Side-chain substitutions in a nanobody directed at a MazF family protein

A surface that mixes exposed backbone, nonpolar side chains and charged groups poses a problem of compensation: a binder must cover the nonpolar parts while finding partners for the polar groups it removes from water. The site examined here, formed mostly by loops and strands, lay on a MazF family transcriptional regulator from candidate division MSBL1. All structures and effects on binding were computed, and none was tested by experiment.

Target sequence: MPYTRGEVVWGPEPFKSVVRPRPWVVLSNEKHPFHGEEYLAATLTTTKRKEVIEIKEEHWIEGGAPKKSYVAPWVIITLKHGDIQEKIGKLKLDFLEKVVEDLKSYISRKND

Starting nanobody: EVQLVESGGGLVQAGGSLRLSCVASGITVKGRYMAWYRQPPGNERDWVATIIRDYTEYADSVKGRFTVSRDNAKNTLYLQMNSLEPEDTATYYCWDNRYNIWGQGTLVTVSS

Predicted structure:
């Protein structure tokens, strides 16, 4: 079964010679050309800085994280379905709207 | 119903060792995203260690001294605590990510 928007999954960290899994939140939906095989996902981090979006307890529909966590909306990757090791939770879709809004601001703006 | 029961706490001299157990019922511990926390007297609950599949992570204050592990046959999560220090004094809690549940805790007192 494909993962859905808002699901938080345990998957590989890119750009490392040794694969180190970490949490990612799925942003893509069924319109993705390879939905079910690949997903666009943003990273979760415990590193606080002004650009990250804090995940509060109320934002979790299911599961959670052991430490206070944030989404870094500029850290986007393609995750392969076969590389995802575990589903660890799900975030509310209205929270994801904030993530997508911030991501859009990094790659385009109105009247570019 | 899912339940976590911690045990193995007690009074120990500084430099000593203890092994805490967390027996799970209603779930299997194999591969699951679980953690240990501790609450020092009069303080908030602090993260200690995480385990998911084969990945483990530790708080800086315990790294090299504590080891989280599990015994799938006994459906039990362990925390091996070596080289204990008085600042390790706390009630230790086991946590399960999927159900966001805690055990009742087990008290560890480290005397100088």
């Amino acid at each position: 079964m494909p993962y859905t928007r808002g699901e938080v999954v345990w998957g590989p960290e890119p750009f490392k010679s040794v694969v180190r899994p970490r949490p990612w939140v799925v942003l893509s939906n069924e319109k993705h050309p390879f939905h079910g095989e690949e997903y666009l996902a943003a990273t979760l981090t415990t590193t606080k800085r002004k650009e990250v979006i804090e995940i509060k307890e109320e934002h979790w529909i299911e599961g959670g994280a052991p430490k206070k966590s944030y989404v870094a909306p500029w850290v986007i990757i393609t995750l392969k379905h076969g590389d995802i090791q575990e589903k660890i939770g799900k975030l509310k879709l209205d929270f994801l709207e904030k993530v997508v809004e911030d991501l859009k601001s990094y790659i385009s703006r109105k009247n570019d | 119903e899912v339940q976590l029961v911690e045990s193995g706490g007690g009074l120990v001299q500084a430099g000593g060792s203890l092994r805490l157990s967390c027996v799970a019922s209603g779930i299997t511990v194999k591969g699951r995203y679980m953690a240990w926390y501790r609450q020092p007297p009069g303080n908030e609950r602090d993260w200690v260690a995480t385990i998911i599949r084969d990945y483990t992570e530790y708080a800086d204050s315990v790294k090299g001294r504590f080891t989280v592990s599990r015994d799938n046959a006994k459906n039990t999560l362990y925390l091996q605590m070596n080289s204990l220090e008085p600042e390790d004094t706390a009630t230790y809690y086991c946590w399960d990510n999927r159900y966001n549940i805690w055990g009742q805790g087990t008290l560890v007192t480290v005397s100088s």

Residues were numbered sequentially along each chain, without an antibody numbering scheme. In the starting model, binder Y33, Y37 and W95 surrounded target P66, while binder W47 and E57 met target K67. Binder I52 and Y55 lay against target W10, binder R53 paired with target E86, and binder N97 hydrogen-bonded to target backbone. Each variant was made from and compared with the reference, the best design up to that point.

The binder substitutions N97->T/N100->Y in CDR3 made predicted binding much weaker. N97 had hydrogen-bonded to the backbone of target G64 and I88, whereas N100 had only grazed target E57. The variant could not be placed reliably on the target, and the effects of the two substitutions could not be separated.

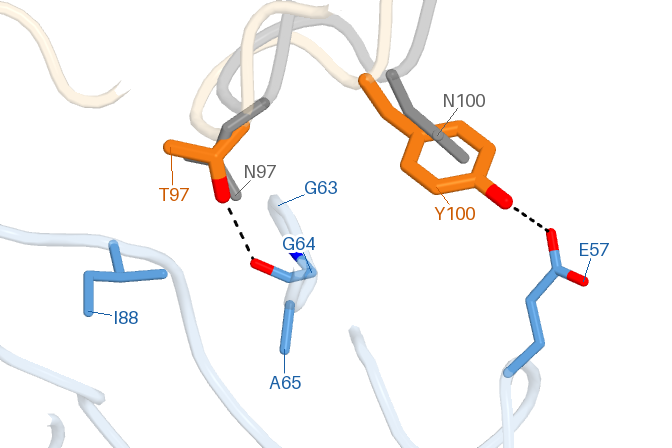
Binder N97->T/N100->Y near target E57, G64 and I88, with old side chains gray, new ones orange and target residues blue. Dashes in these pictures mark polar contacts in a single prediction; the discussion ignores those that don't recur across predictions.

With R53->G in CDR2, the modelled interface deteriorated sharply. The arginine had rested against target Q85 and formed a salt bridge with target E86. Glycine supplies neither contact and makes the backbone more flexible, which may explain why no dependable binding geometry emerged.

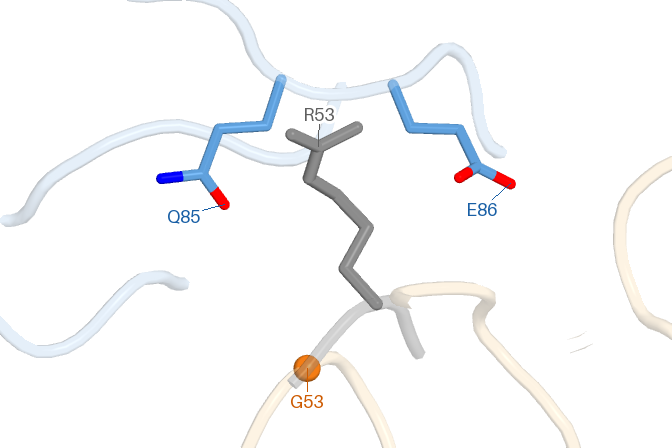
Binder R53->G beside target Q85 and E86.

Y33->R in CDR1 was predicted to destabilize the complex severely. The tyrosine had covered target P66 and I88, and the arginine variant had no well-defined placement. A charged group was probably costly to bury against these nonpolar side chains.

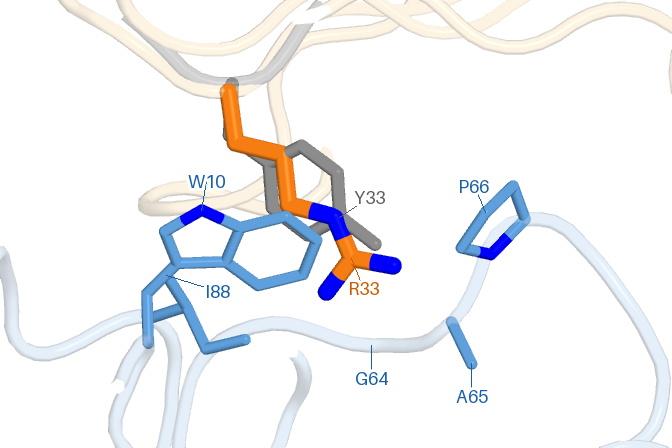
Binder Y33->R with target W10, P66 and I88.

Y33->K also gave far weaker predicted binding, and left the nanobody's position uncertain. Lysine's hydrocarbon stem could in principle replace some of the ring's contact with target P66 and I88, but its terminal charge presumably carried the same penalty as arginine's.

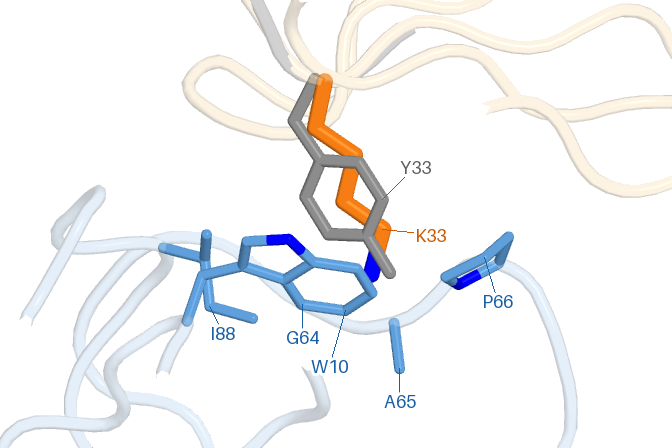
Binder Y33->K, laid onto the earlier design's pose, near target W10, P66 and I88.

The CDR2 pair I52->Y/Y55->F caused a large deterioration in the modelled interface. Both original residues had contacted target W10, and I52 also touched target E86. A bulky ring at position 52 might have crowded this strand surface, although without a reliable model of the complex, the pair alone could not show which substitution was responsible.

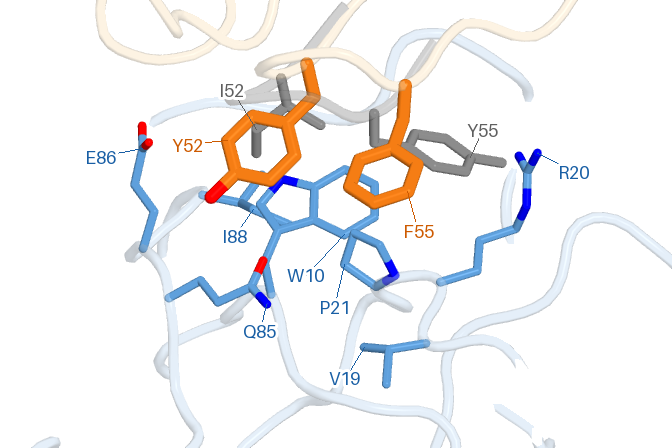
Binder I52->Y/Y55->F around target W10, E86 and I88.

For Y33->W/R53->Y, predicted binding was much weaker, and no convincing bound arrangement was found. The variant enlarged the ring that had lain on target P66 and I88 and removed the charge that had paired with target E86. Losing that salt bridge was a plausible cause, given the glycine result, but the tryptophan could also have contributed.

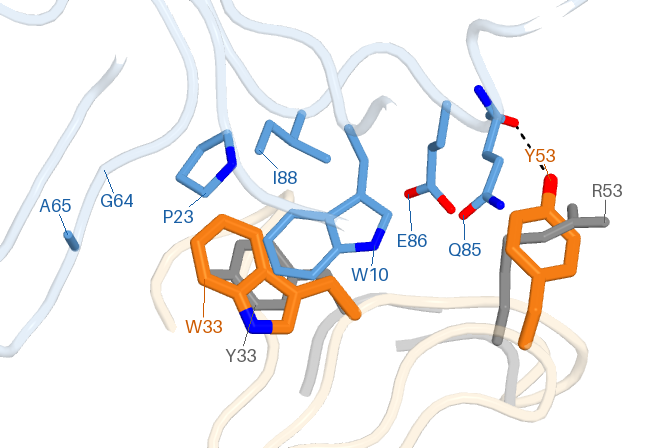
Binder Y33->W/R53->Y near target W10, Q85, E86 and I88.

R32->K/N97->Q was predicted to destabilize the complex greatly. Binder R32 had made no persistent contact with the target, whereas N97 had bonded to the backbone of target G64 and I88. Glutamine's extra methylene may have carried the amide past those partners, but the variant's contacts were unresolved and an indirect effect of K32 remained possible.

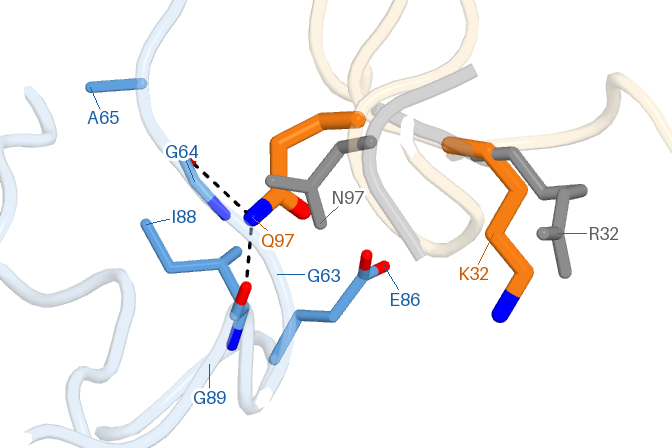
Binder R32->K/N97->Q with target G64, E86 and I88.

With N100->K, the modelled interface improved, and this variant became the reference. Where asparagine had scarcely reached target E57, lysine formed a salt bridge with it, and also lay against target G63 and hydrogen-bonded to its backbone. Length and positive charge apparently suited this acidic spot well enough to outweigh the loss of the bond between binder N97 and the backbone of target I88.

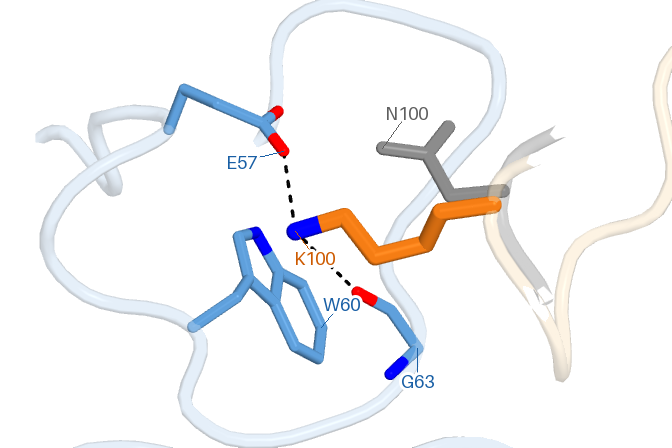
Binder N100->K among target E57, W60 and G63.

On this background, N97->I weakened predicted binding drastically. Asparagine had still hydrogen-bonded to the backbone of target G64, while the isoleucine variant could not be positioned with confidence. A branched hydrocarbon was probably a poor fit so close to polar backbone.

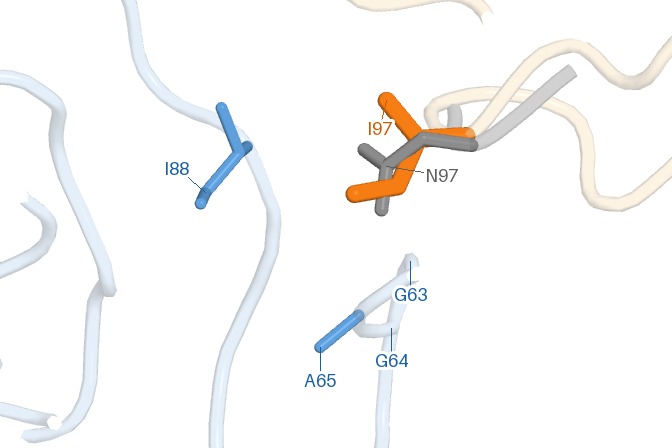
Binder N97->I beside target G64, A65 and I88.

Y33->T left predicted binding about the same, and tyrosine was retained. In place of the ring's contacts with target P66 and I88, threonine touched target W10 and hydrogen-bonded to target W10 and E86, engaging the latter through its backbone as well. Binder I52 and Y55 gained contacts with target P21 and R20, respectively, while binder Y37 lost its packing against target P66. These gains and losses appeared to cancel.

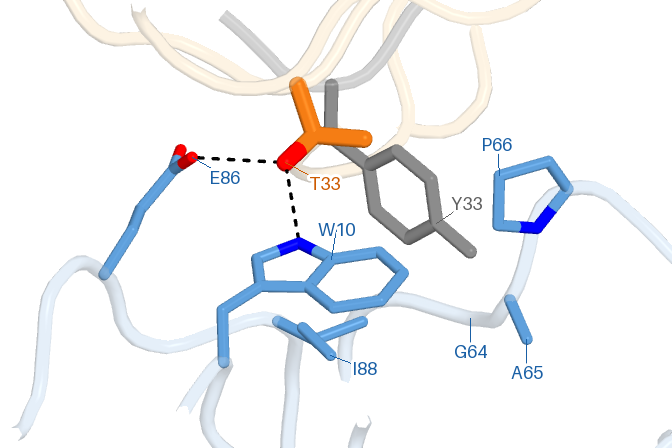
Binder Y33->T with target W10, P66, E86 and I88.

After T50->P/N97->D, the modelled interface deteriorated severely, leaving no trustworthy pose. T50 had touched target P66, and N97 had bonded to the backbone of target G64. Proline could have distorted the binder's backbone, and aspartate cannot donate a side-chain hydrogen bond as asparagine does. Either change might have been sufficient.

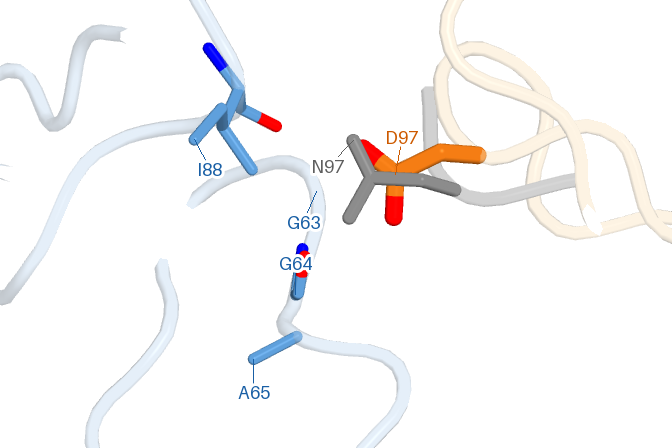
Binder N97->D near target G63, G64, A65 and I88.

N97->S was predicted to stabilize the complex, and was carried forward with K100 in the new reference. Serine preserved the hydrogen bond to the backbone of target G64, and binder I52 gained contact with target I88. The smaller polar side chain may have let the two surfaces settle closer together.

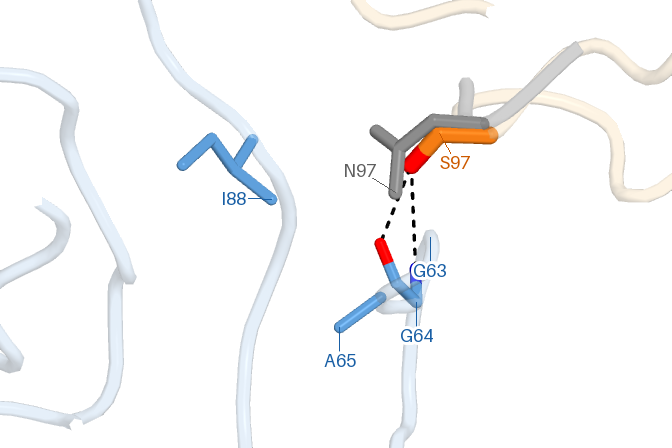
Binder N97->S beside target G64, A65 and I88.

Y55->F made no appreciable difference to predicted binding and was not adopted. Either ring lay against target W10, so the hydroxyl seemed dispensable. This pointed to I52->Y as the likelier source of harm in the earlier pair, although the reference had since changed.

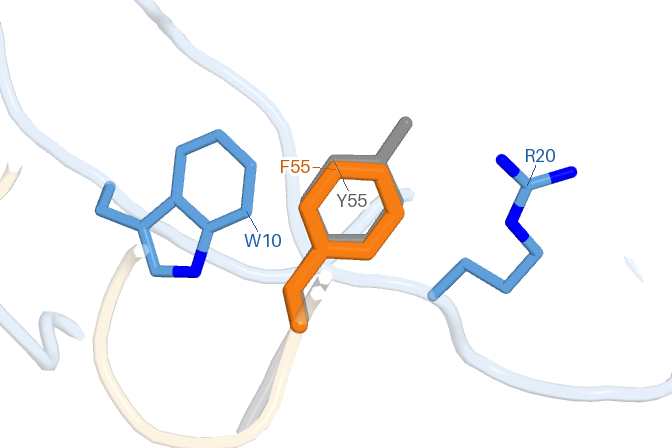
Binder Y55->F with target W10 and R20.

With R98->T in CDR3, the predicted stability of the complex was essentially unchanged, and arginine stayed. R98 had contacted target E62 and formed a salt bridge with it, whereas threonine merely brushed target G63. That ion pair seemed to contribute little, as can happen when water competes effectively for both charges.

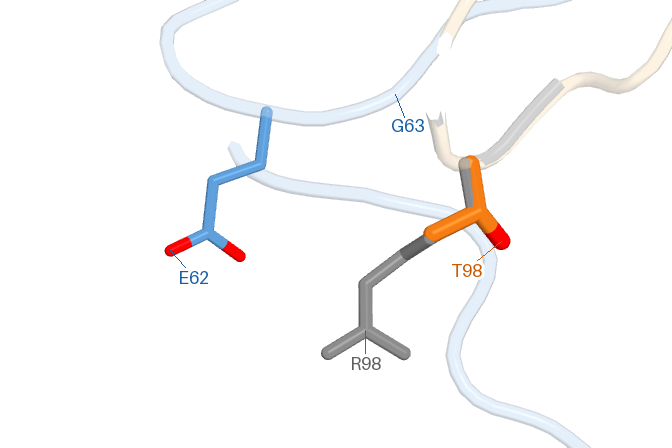
Binder R98->T near target E62 and G63.

The CDR1 pair G31->N/Y33->M gave stronger predicted binding, and both substitutions entered the reference. Position 31 made only marginal contact with target E86 before and after. Methionine kept the contacts with target P66 and I88 and added target W10, suggesting that a flexible, uncharged chain followed this nonpolar patch better than a rigid ring, although its effect was not isolated. Binder S97 lost its side-chain hydrogen bond to target G64, but their backbones were bonded to each other.

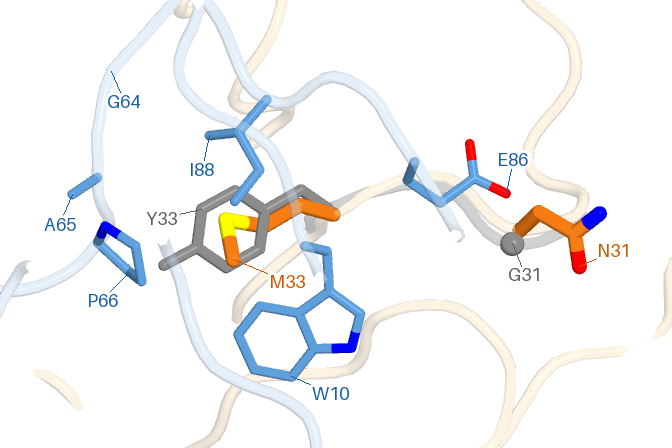
Binder G31->N/Y33->M with target W10, P66, E86 and I88.

S97->T was predicted to destabilize the complex substantially. Threonine hydrogen-bonded to the backbone of target G64 and touched target I88, and binder E57 gained a salt bridge with target R20. However, binder I52 lost contact with target I88, and binder R53 lost both its packing and its salt bridge with target E86. The added methyl group appeared to shift the interface, gaining local contact at the expense of more valuable interactions.

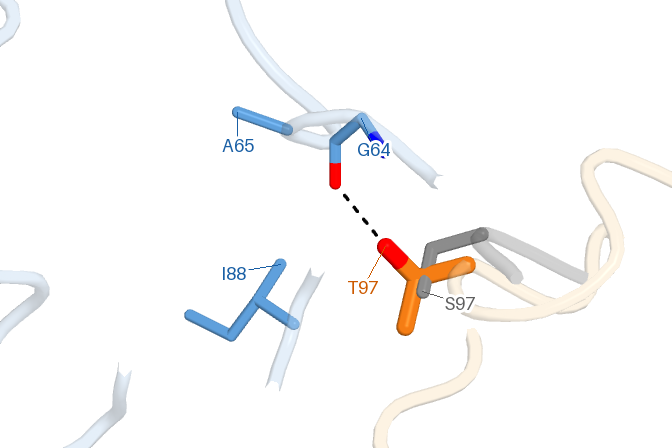
Binder S97->T beside target G64, A65 and I88.

T50->R in CDR2 made predicted binding far weaker. Threonine had sat against target P66, and the arginine variant yielded no reliable complex. A long, positively charged side chain may have lacked room there or been repelled by nearby target K67.

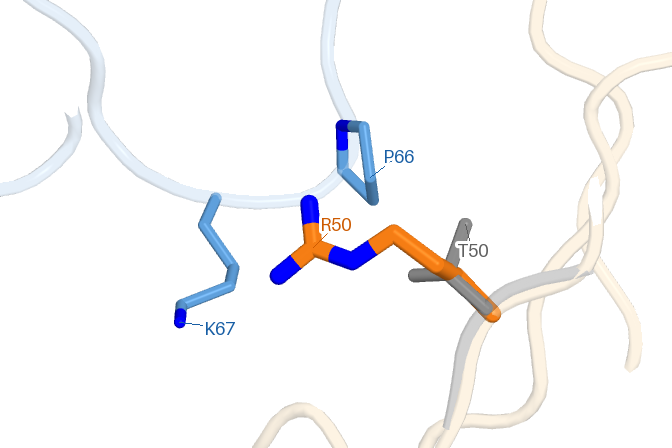
Binder T50->R, laid onto the earlier design's pose, near target P66 and K67.

With I52->P, the modelled interface deteriorated greatly, and the binding geometry became uncertain. Isoleucine had spanned target W10, E86 and I88. Proline has less reach and constrains the backbone, so it probably gave up that packing and may also have displaced the adjacent binder R53.

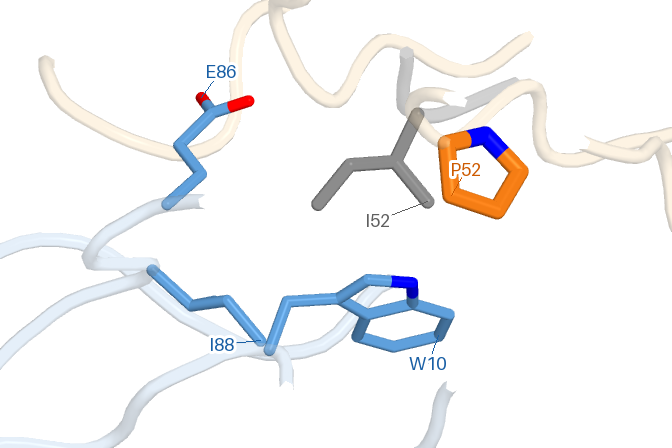
Binder I52->P with target W10, E86 and I88.

The reversion K100->N led to weaker predicted binding, so lysine was kept. The salt bridge with target E57 and the hydrogen bond to the backbone of target G63 disappeared, leaving only a glancing contact with that glycine. Binder W47 and W95 gained contacts with target P66 and G64, respectively, and binder S97 recovered its side-chain bond to the backbone of target G64, but these evidently did not compensate.

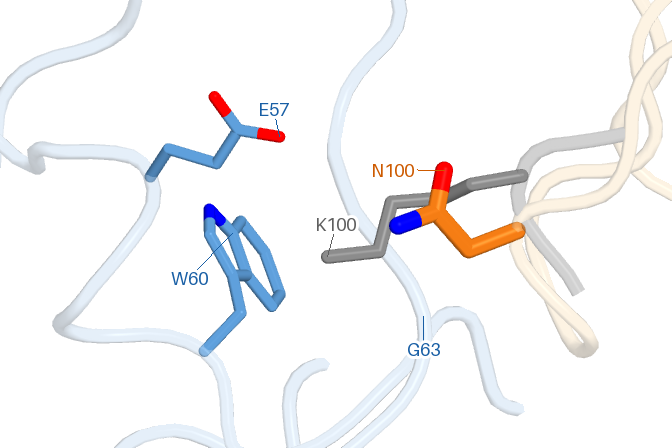
Binder K100->N among target E57, W60 and G63.

The best design overall carried G31->N/Y33->M/N97->S/N100->K. Its predicted binding was far stronger than that of the starting nanobody, although the interface was modelled with only moderate confidence.

Final nanobody: EVQLVESGGGLVQAGGSLRLSCVASGITVKNRMMAWYRQPPGNERDWVATIIRDYTEYADSVKGRFTVSRDNAKNTLYLQMNSLEPEDTATYYCWDSRYKIWGQGTLVTVSS

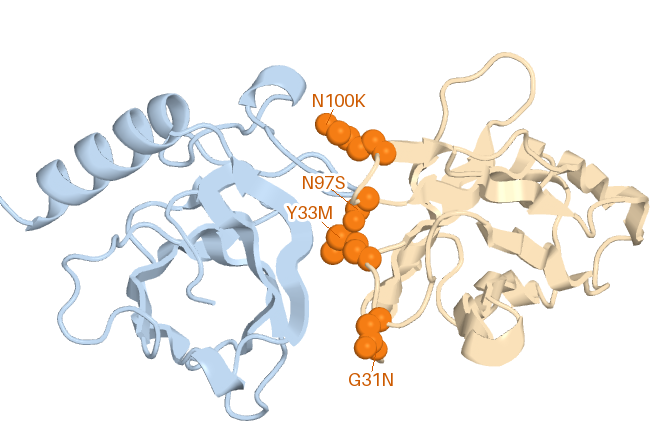
The whole final complex, with the target pale blue, the binder pale orange and side chains that differ from the start as orange spheres.

Taken together, the predictions favored uncharged side chains over target W10, P66 and I88. In the best design these were binder M33 (introduced together with N31), T50, I52 and an aromatic ring at position 55, supported by Y37 and W95. Around this center the models favored complementary charges, with binder R53 facing target E86 and binder K100 facing target E57. Binder W47 and E57 met target K67 but were never varied. Beside the backbone of target G64, binder position 97 was best filled by small, polar serine.

The predictions disfavored positive charge at binder position 33, arginine at 50, proline at 52, the beta-branched threonine and isoleucine at 97, and removal of the basic side chains at 53 and 100. The hydroxyl of binder Y55 and the salt bridge of binder R98 could each be given up with little predicted effect.